Researcher: The target is ribosome-binding factor A from Bacteroidota, a protein that helps the small ribosomal subunit mature. The site is a largely helical surface mixing acidic, polar and hydrophobic side chains. The binder is a nanobody, and both chains are numbered sequentially, without an antibody scheme.

Target: METIKQQRVASVIKRALSEIFVNEAKEWFGDAMITVTVVRVTADLKLAKVYLSIYGIADKNEVLKEIQILKPQIKNLMVQKIRHQLRWMPDLQFFIDDSLDYIEKIDNILNK

Starting binder: QVQLVESGGGSAQPGGSLRLSCAVSGSLSYYTLMGWFRQAPGKQRELVARIGRSPSITNYADSVKGRFTISRDNGWNTVYLQSNSLKPEDSAVYYCNVREYGAYSNDKEDYWGQGTQVTVSS

Backbone model:
Amino acid sequence: METIKQQRVASVIKRALSEIFVNEAKEWFGDAMITVTVVRVTADLKLAKVYLSIYGIADKNEVLKEIQILKPQIKNLMVQKIRHQLRWMPDLQFFIDDSLDYIEKIDNILNK
Amino acid sequence: QVQLVESGGGSAQPGGSLRLSCAVSGSLSYYTLMGWFRQAPGKQRELVARIGRSPSITNYADSVKGRFTISRDNGWNTVYLQSNSLKPEDSAVYYCNVREYGAYSNDKEDYWGQGTQVTVSS
């Protein structure tokens, strides 16, 4: 069960990363669109797991690969946006979130 | 230091094609983007096309979409601009660009080629 502090840190990070991807995506990723769907922070507050919906490009895994390489840049931008809101800056891990595809698939089954 | 050597400019008739090349040499940082810009007399330099480290990640100006194709050679650090269906409005000096990011700062560094003239007769 996540604590209130974990939930607050996750919310701050989600907002910051969402702004970063909106502002930087065209230059870094062309026509790919990146949405931060969920952020989960570990209990020690040292790691944020960031789940991304990626669309507008056939090769989502190439975009994720580029995001992993750009992680230092993304973290630097995040720190500048939120350094006055958090005492400690967690590290980031990025994952593709395919839950929208799963939700649509489940909705199709339930609406039979 | 990063060095850019451009080639492939010249004259074309309307509807013709040119292929621009830019050889990139020197030490590149952990993340770079490559692209082509152009500047016509009396106008500001404008982005034509940009390509990421992955060749499938590209960005084009609206004025060239469907006519120009940017690509890169993974083995030789060369970026290409295949310019088809050329129009007199495409006449400009074309510049190769490398944009380089630092690992632990928000700094960006732009490197530019010398420019190559593309002239499409009217």

Modeller: Every structure and binding outcome here is a computed prediction, with no affinity measurement behind it. Mutations are always in the binder, and I mark target residues as such.

Researcher: In CDR2, Arg50 grazes target Glu27. In CDR3, Tyr101 hydrogen-bonds to target Glu27 and Trp28 and rests against Trp28 and Gln73. What would you expect from p.Arg50Lys with p.Tyr101Gln?

Modeller: Expect much weaker binding, likely. No reliable complex emerges. Glutamine may lack the ring's reach and packing surface, though either mutation could be responsible.

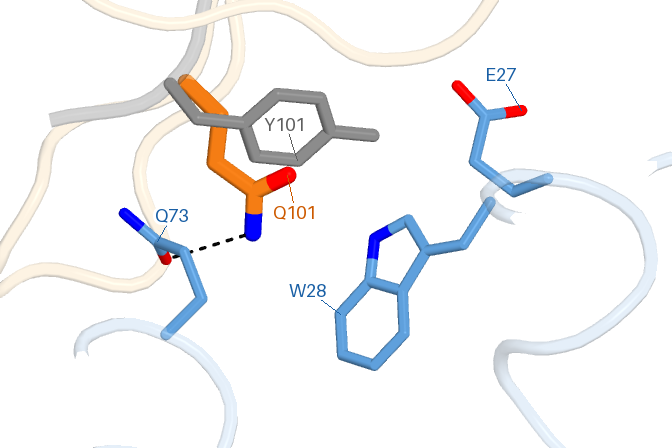
The p.Tyr101Gln site, with the old side chain gray, the new one orange, and target Glu27, Trp28 and Gln73 blue. Only one of the repeated predictions is pictured each time, with dashes for its possible hydrogen bonds; the text follows the consensus of the predictions, so the two can differ.

Researcher: Ser56 brushes target Ile57 and Glu62, while Asn106 hydrogen-bonds to target Gln80. Does the variant with p.Ser56Asp and p.Asn106Met bind less well than the start?

Modeller: Yes, far less well in the prediction, with no dependable placement. Aspartate may repel target Glu62, and methionine cannot reproduce the amide's hydrogen bonding.

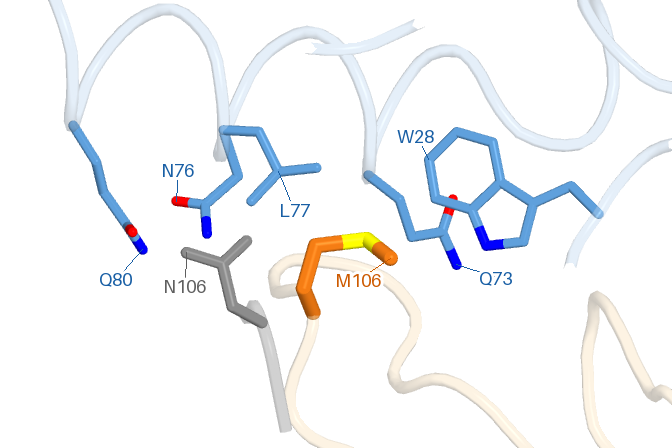
The p.Asn106Met site beside target Asn76, Leu77 and Gln80.

Researcher: Thr32 in CDR1 has no steady contact, Arg53 forms a salt bridge with target Glu66, and Ala103 skims target Pro72, Gln73 and Asn76. How do p.Thr32Tyr, p.Arg53Asn and p.Ala103Ser affect the thermodynamic favourability of binding?

Modeller: It is predicted to go up, so all three carry forward. Tyr32 makes no steady contact and Ser103 only grazes target Pro72, but Asn53 and Ser54 make backbone hydrogen bonds to target Glu66. Tyr30 gains contact with target Pro72 and Gln73, while Tyr101 loses its packing against target Trp28. CDR2 may sit better around the glutamate, though no mutation is isolated.

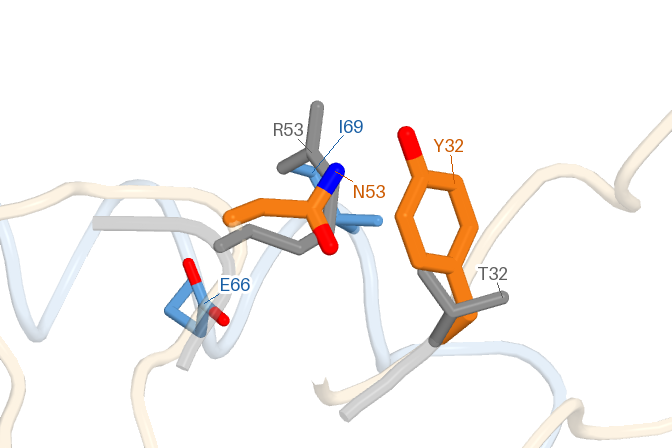
The p.Arg53Asn and p.Thr32Tyr sites with target Glu66 and Ile69.

Researcher: Asn106 now hydrogen-bonds to target Gln73, Asn76 and Gln80 and lies against Asn76 and Leu77. Arg50 still grazes target Glu27. Good or bad for binding: p.Arg50Lys with p.Asn106Ala?

Modeller: Very bad, as modelled. Lys50 keeps the glancing contact, but Ala106 has no steady partner, and hydrogen bonds from Tyr30 to target Gln73 and Tyr101 to target Trp28 disappear. Losing the amide's network seems the likelier cause.

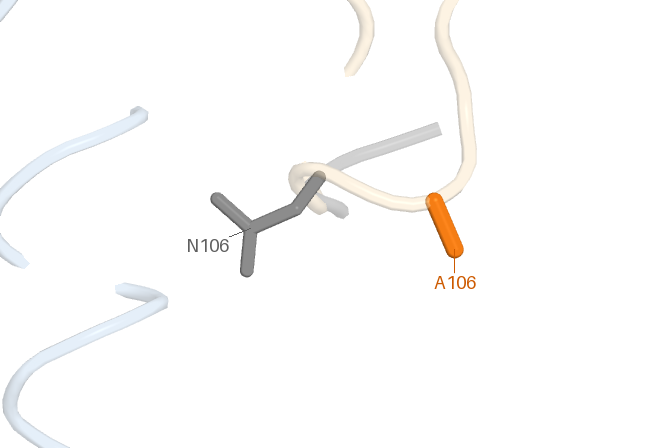
The p.Asn106Ala site, with the old binder overlaid on the new pose.

Researcher: Gly52 just reaches target Glu66. Ser54 sits against target Glu62 and hydrogen-bonds to both glutamates. What would you expect from p.Gly52Arg with p.Ser54His?

Modeller: Expect far weaker binding, probably, and no clear binding mode. Larger side chains may crowd a loop whose backbone approaches the target closely.

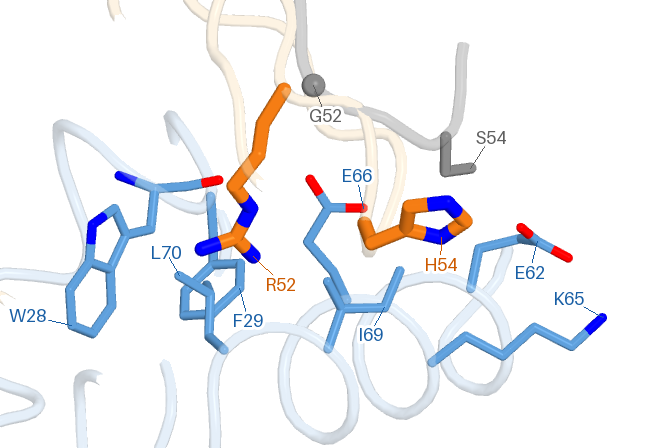
The p.Ser54His and p.Gly52Arg sites, overlaid on the earlier pose, with target Glu62 and Glu66.

Researcher: Tyr31 hydrogen-bonds to target Glu66 and covers Glu66, Ile69 and Leu70, whereas binder Arg50 and Gly52 make only marginal contact. Do p.Tyr31Ser, p.Arg50Ser and p.Gly52Arg leave binding weaker than in the best design so far?

Modeller: Yes, predicted binding is much weaker, and the placement is uncertain. Serine probably cannot cover that hydrophobic patch, although Arg52 also appears in the previous poor variant.

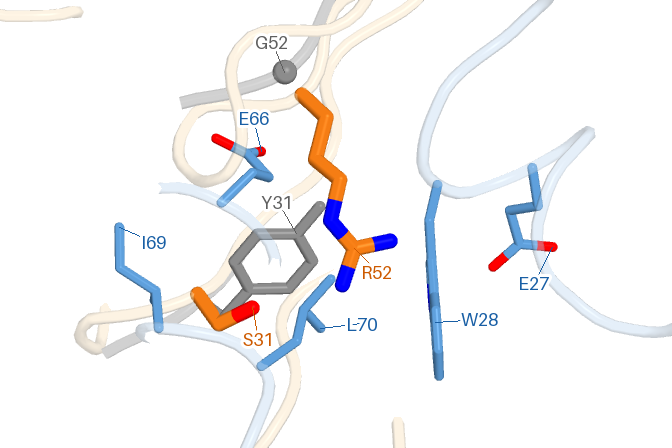
The p.Tyr31Ser and p.Gly52Arg sites, overlaid on the earlier pose, with target Glu66, Ile69 and Leu70.

Researcher: Leu33 leans on target Glu27, and the Ser105 backbone hydrogen-bonds to target Gln73. How do p.Leu33Arg and p.Ser105Thr affect the favourability of binding?

Modeller: It goes down sharply in the prediction, leaving no trustworthy complex. Arginine may not fit despite the nearby negative charge, or threonine's branch may disturb CDR3.

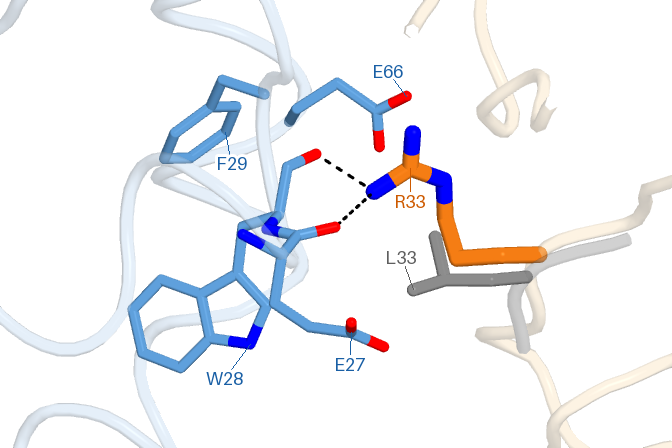
The p.Leu33Arg site beside target Glu27, Trp28 and Phe29.

Researcher: Tyr30 lies against target Ile69 and Pro72 and hydrogen-bonds to Gln73. Binder Tyr101 bonds to target Glu27 and Trp28 and rests on Gln73. Good or bad for binding: p.Tyr30His with p.Tyr101Asn?

Modeller: Predicted to be very bad, with no settled pose. Both replacements are shorter and may be unable to combine packing with distant hydrogen bonds as tyrosine does.

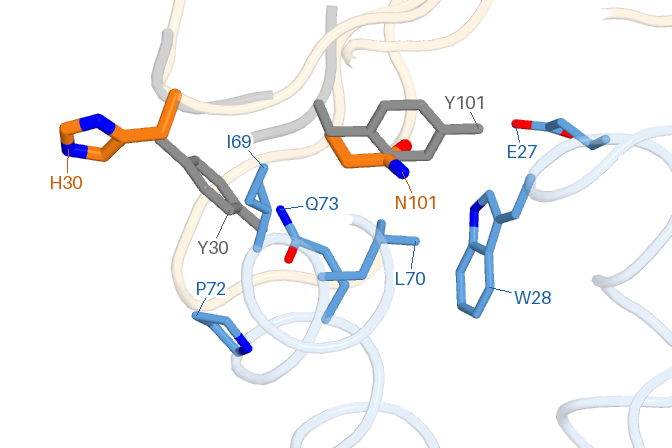
The p.Tyr101Asn and p.Tyr30His sites with target Glu27, Trp28, Ile69 and Gln73.

Researcher: Ser56 lightly touches target Ile57 and Glu62, and Ser105 has its backbone bond to target Gln73. What would you expect from p.Ser56Met with p.Ser105Tyr?

Modeller: Expect much weaker binding. Met56 packs against target Glu62 and Asn59 against target Lys26, but Tyr105 merely brushes target Asn76 and Gln80. Its backbone bond is gone, as are Asn106's bonds to target Gln73 and Asn76. The added packing apparently cannot repay that loss.

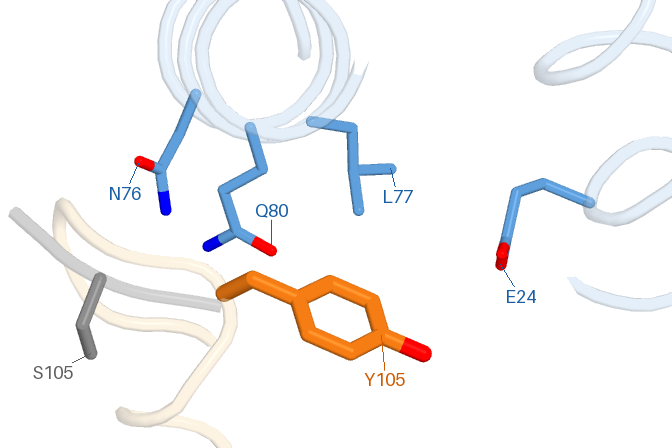
The p.Ser105Tyr site beside target Asn76, Leu77 and Gln80.

Researcher: Tyr31 covers target Glu66, Ile69 and Leu70; binder Gly52 grazes target Glu66; and Tyr101 spans target Glu27, Trp28 and Gln73. Does the variant with p.Tyr31Asp, p.Gly52Arg and p.Tyr101Leu bind less well?

Modeller: Yes, far less well as computed, with no credible arrangement. Two contacting rings go at once, and aspartate may repel target Glu66.

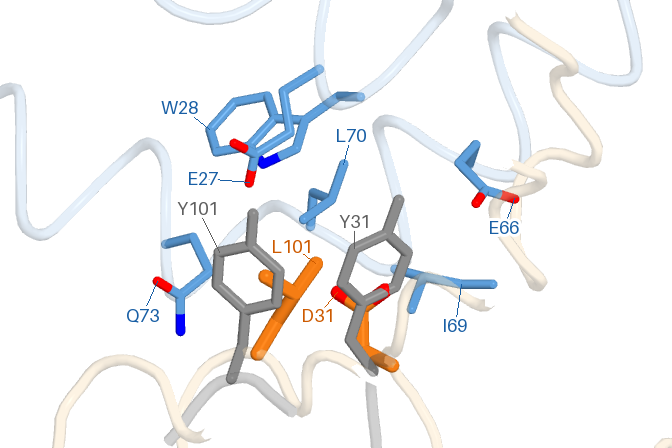
The p.Tyr31Asp and p.Tyr101Leu sites, overlaid on the earlier pose, with target Glu27, Glu66 and Gln73.

Researcher: Gly52 skims target Glu66, and Thr58 skims target Gly30 and Asp31. Asn59 bonds to the backbone of target Lys26 and rests on Gly30. How do p.Gly52Ala, p.Thr58Pro and p.Asn59Thr affect favourability?

Modeller: Predicted favourability falls steeply, and the pose is unresolved. Proline may distort the strand leaving CDR2, and threonine may not reach the target backbone.

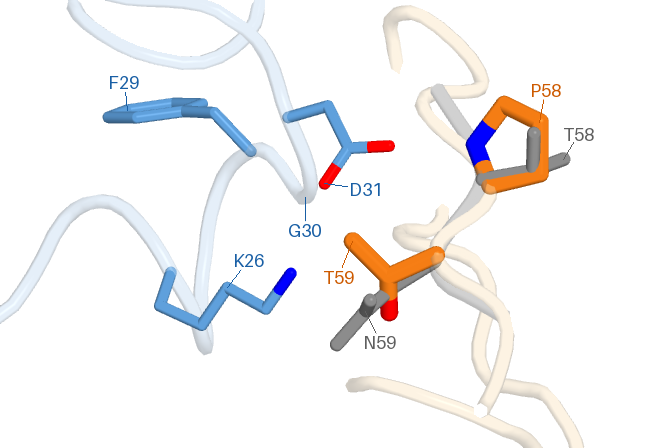
The p.Asn59Thr and p.Thr58Pro sites, overlaid on the earlier pose, with target Lys26, Gly30 and Asp31.

Researcher: Binder Ile57 nestles against target Phe29, Val63 and Glu66. Tyr101 bonds to target Glu27 and Trp28, and Ser105 to target Gln73. Good or bad for binding: p.Ile57Tyr, p.Tyr101Asn and p.Ser105Thr?

Modeller: Very bad, by prediction, with no reliable placement. Tyrosine may overfill the isoleucine's niche, but both accompanying mutations appear in earlier poor variants, so its share is unclear.

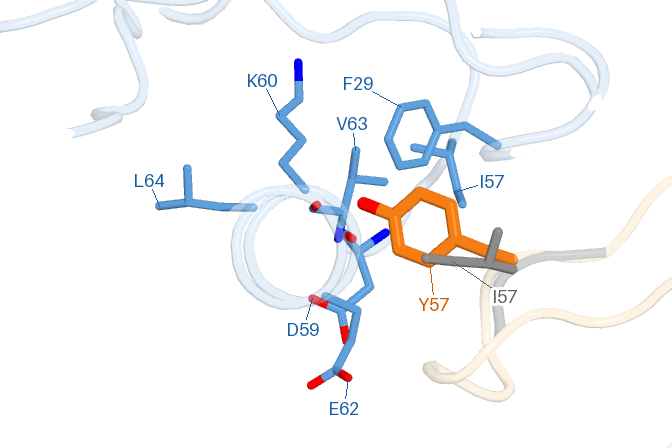
The p.Ile57Tyr site, overlaid on the earlier pose, with target Phe29, Glu62 and Val63.

Researcher: Tyr30 and Tyr31 together cover the target helix from Glu66 to Gln73. What would you expect from p.Tyr30His with p.Tyr31Glu?

Modeller: Expect far weaker binding, likely, without a well-defined complex. Glutamate probably suits neither the negative charge of target Glu66 nor the hydrophobic patch beside it.

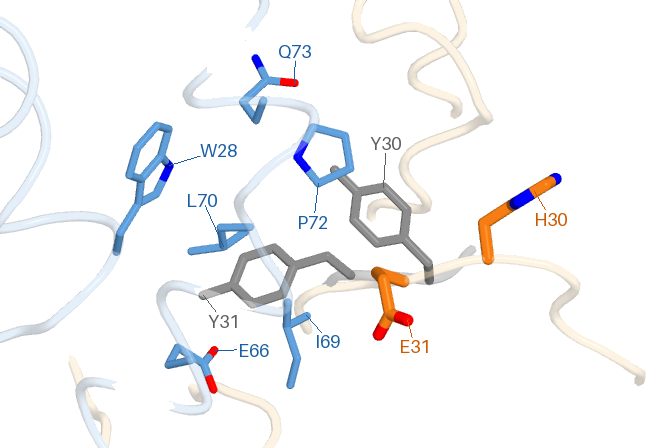
The p.Tyr31Glu and p.Tyr30His sites with target Glu66, Ile69, Leu70 and Gln73.

Researcher: Tyr30 contacts target Ile69, Pro72 and Gln73. Gly52 grazes target Glu66, and the Gly102 backbone bonds to target Gln73. Does the variant with p.Tyr30Phe, p.Gly52Pro and p.Gly102Phe bind less well?

Modeller: Yes, less well in the prediction, though the drop is milder. Pro52 packs against target Glu66, Tyr101 regains packing with target Trp28, and Ser103 bonds to target Asn76. However, Phe30 keeps only target Pro72, and positions 30, 102, 105 and 106 all lose hydrogen bonds to target Gln73, which plausibly outweighs the gains.

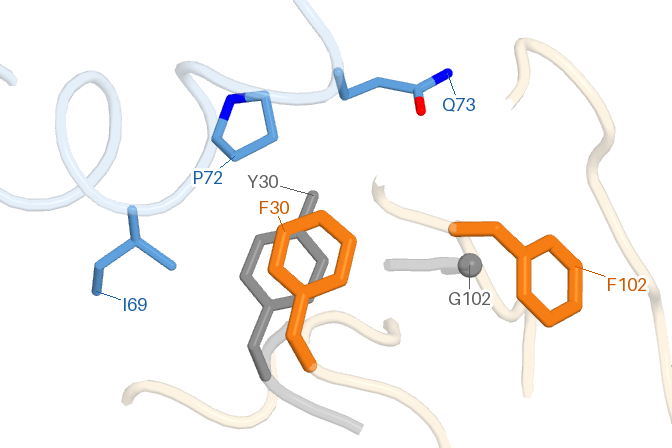
The p.Tyr30Phe and p.Gly102Phe sites with target Ile69, Pro72 and Gln73.

Researcher: Ser54 bonds to target Glu62 and Glu66, Asn59 to target Lys26, and Tyr101 to target Glu27 and Trp28. How do p.Ser54Asn, p.Asn59Asp and p.Tyr101Gly affect favourability?

Modeller: It goes down greatly, as modelled, and no convincing pose remains. Glycine removes the tyrosine side chain entirely, and aspartate cannot donate a hydrogen bond to a backbone carbonyl. Either could matter.

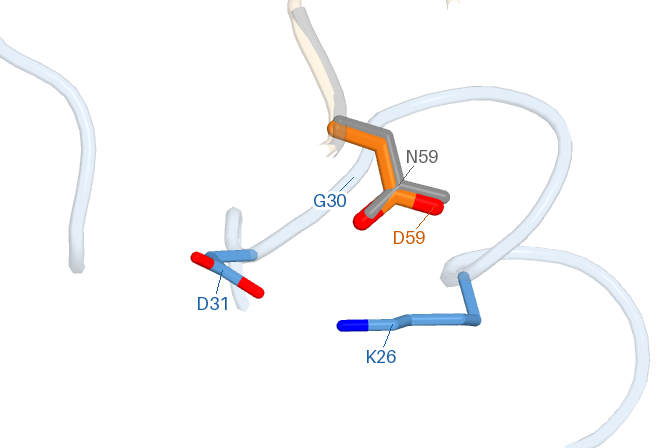
The p.Asn59Asp site, overlaid on the earlier pose, with target Lys26, Gly30 and Asp31.

Researcher: Arg99 forms a salt bridge with target Glu27, which Tyr101 also bonds to, and Gly102 bonds to target Gln73. Good or bad for binding: p.Arg99Leu, p.Tyr101Glu and p.Gly102Ile?

Modeller: Very bad in the prediction, with the binder's position uncertain. Removing a positive charge and adding a negative one near target Glu27 probably turns attraction into repulsion.

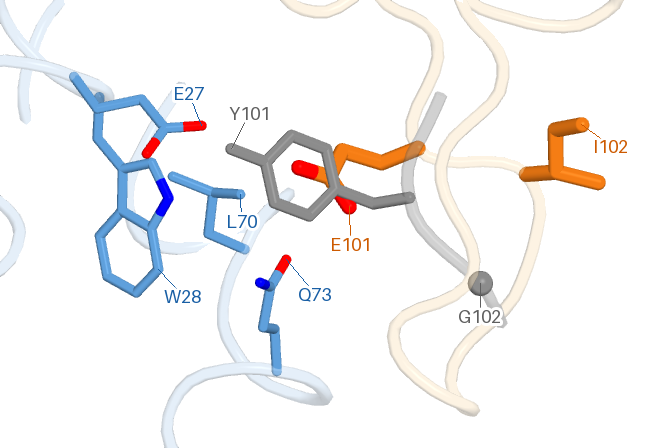
The p.Tyr101Glu and p.Gly102Ile sites with target Glu27, Trp28 and Gln73.

Researcher: Leu33 rests against target Glu27, Lys108 forms a salt bridge with it, and Gly102 bonds to target Gln73. What would you expect from p.Leu33His, p.Gly102Leu and p.Lys108Arg?

Modeller: Expect much weaker binding, probably. Yet His33 bonds to the backbone of target Glu27 and meets Trp28, Leu102 keeps its backbone bond, and Arg108 pairs with target Glu24 and Glu27. Binder Lys65, Tyr101 and Ser105 lose polar links to target Asp31, Trp28 and Gln73, respectively. These mixed changes do not explain so large a drop.

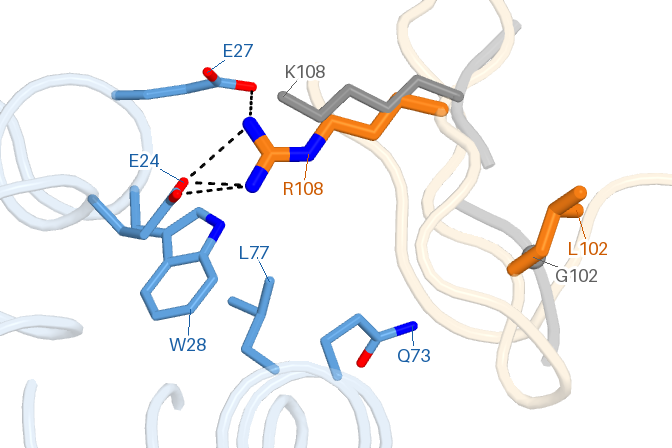
The p.Lys108Arg and p.Gly102Leu sites with target Glu24, Glu27 and Gln73.

Researcher: Ser54 packs against and bonds to target Glu62, while its backbone bonds to target Glu66. The Gly102 backbone bonds to target Gln73. Does the variant with p.Ser54Gly and p.Gly102Ser bind less well than the best design so far?

Modeller: No, it is predicted to bind better, and both mutations carry forward. Gly54 and Ser102 keep those backbone bonds. Pro55 now rests on target Glu62, and Ser56 meets target Ala58 and bonds to the backbone of target Asp59, although Tyr101 loses its bond to target Trp28. Glycine may let CDR2 settle closer, but Ser102 could contribute too.

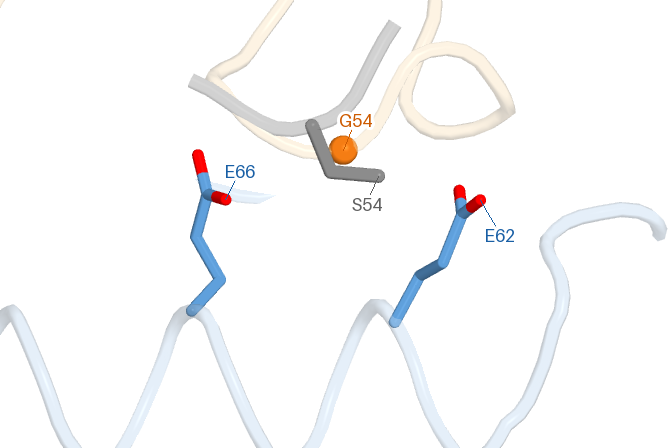
The p.Ser54Gly site beside target Glu62 and Glu66.

Researcher: Tyr31 still bonds to target Glu66 and covers Ile69 and Leu70, while binder Tyr104 only brushes target Asn76. How do p.Tyr31Asp and p.Tyr104His affect favourability?

Modeller: Computed favourability drops sharply, with no dependable complex. Trading a well-packed ring for a carboxylate beside target Glu66 is the likelier cause, consistent with the other variants at position 31.

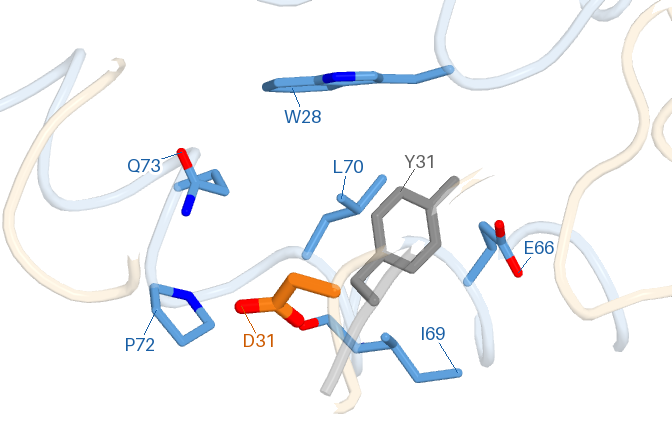
The p.Tyr31Asp site beside target Glu66, Ile69 and Leu70.

Researcher: Which design is best overall?

Modeller: The one carrying p.Thr32Tyr, p.Arg53Asn, p.Ser54Gly, p.Gly102Ser and p.Ala103Ser. Its predicted binding is far better than the start's, with moderate confidence in the interface.

Final binder: QVQLVESGGGSAQPGGSLRLSCAVSGSLSYYYLMGWFRQAPGKQRELVARIGNGPSITNYADSVKGRFTISRDNGWNTVYLQSNSLKPEDSAVYYCNVREYSSYSNDKEDYWGQGTQVTVSS

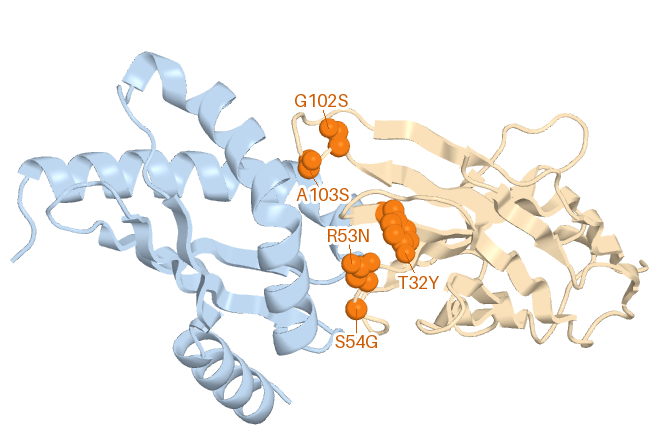
The whole final complex, with the target pale blue, the binder pale orange, and side chains that differ from the start as orange spheres.

Researcher: What does this target want from a binder?

Modeller: The predictions favour tyrosines at binder positions 30, 31 and 101, combining ring packing with hydrogen bonds to target Gln73, Glu66 and Glu27, respectively. They favour aliphatic side chains at 33 and 57, with Leu33 against target Glu27 and Ile57 against target Phe29 and Val63. Positive charges meet the acidic residues: Arg99 and Lys108 pair with target Glu27, and framework Lys65 with target Asp31.

In the loops, they favour compact residues. Asn53 and Gly54 present their backbone to target Glu66, Ser56 bonds to target Asp59 and Glu62, and Ser102, Ser105 and Asn106 gather around target Gln73, with the asparagine also reaching target Gln80.

They disfavour replacing those tyrosines or Asn106, placing acidic side chains near the target's carboxylates, and adding bulk at 52, 54, 102 or 105. Because the mutations come in groups, each preference is an inference, but the pattern favours keeping the hydrogen bonds around target Gln73 over trading them for extra packing.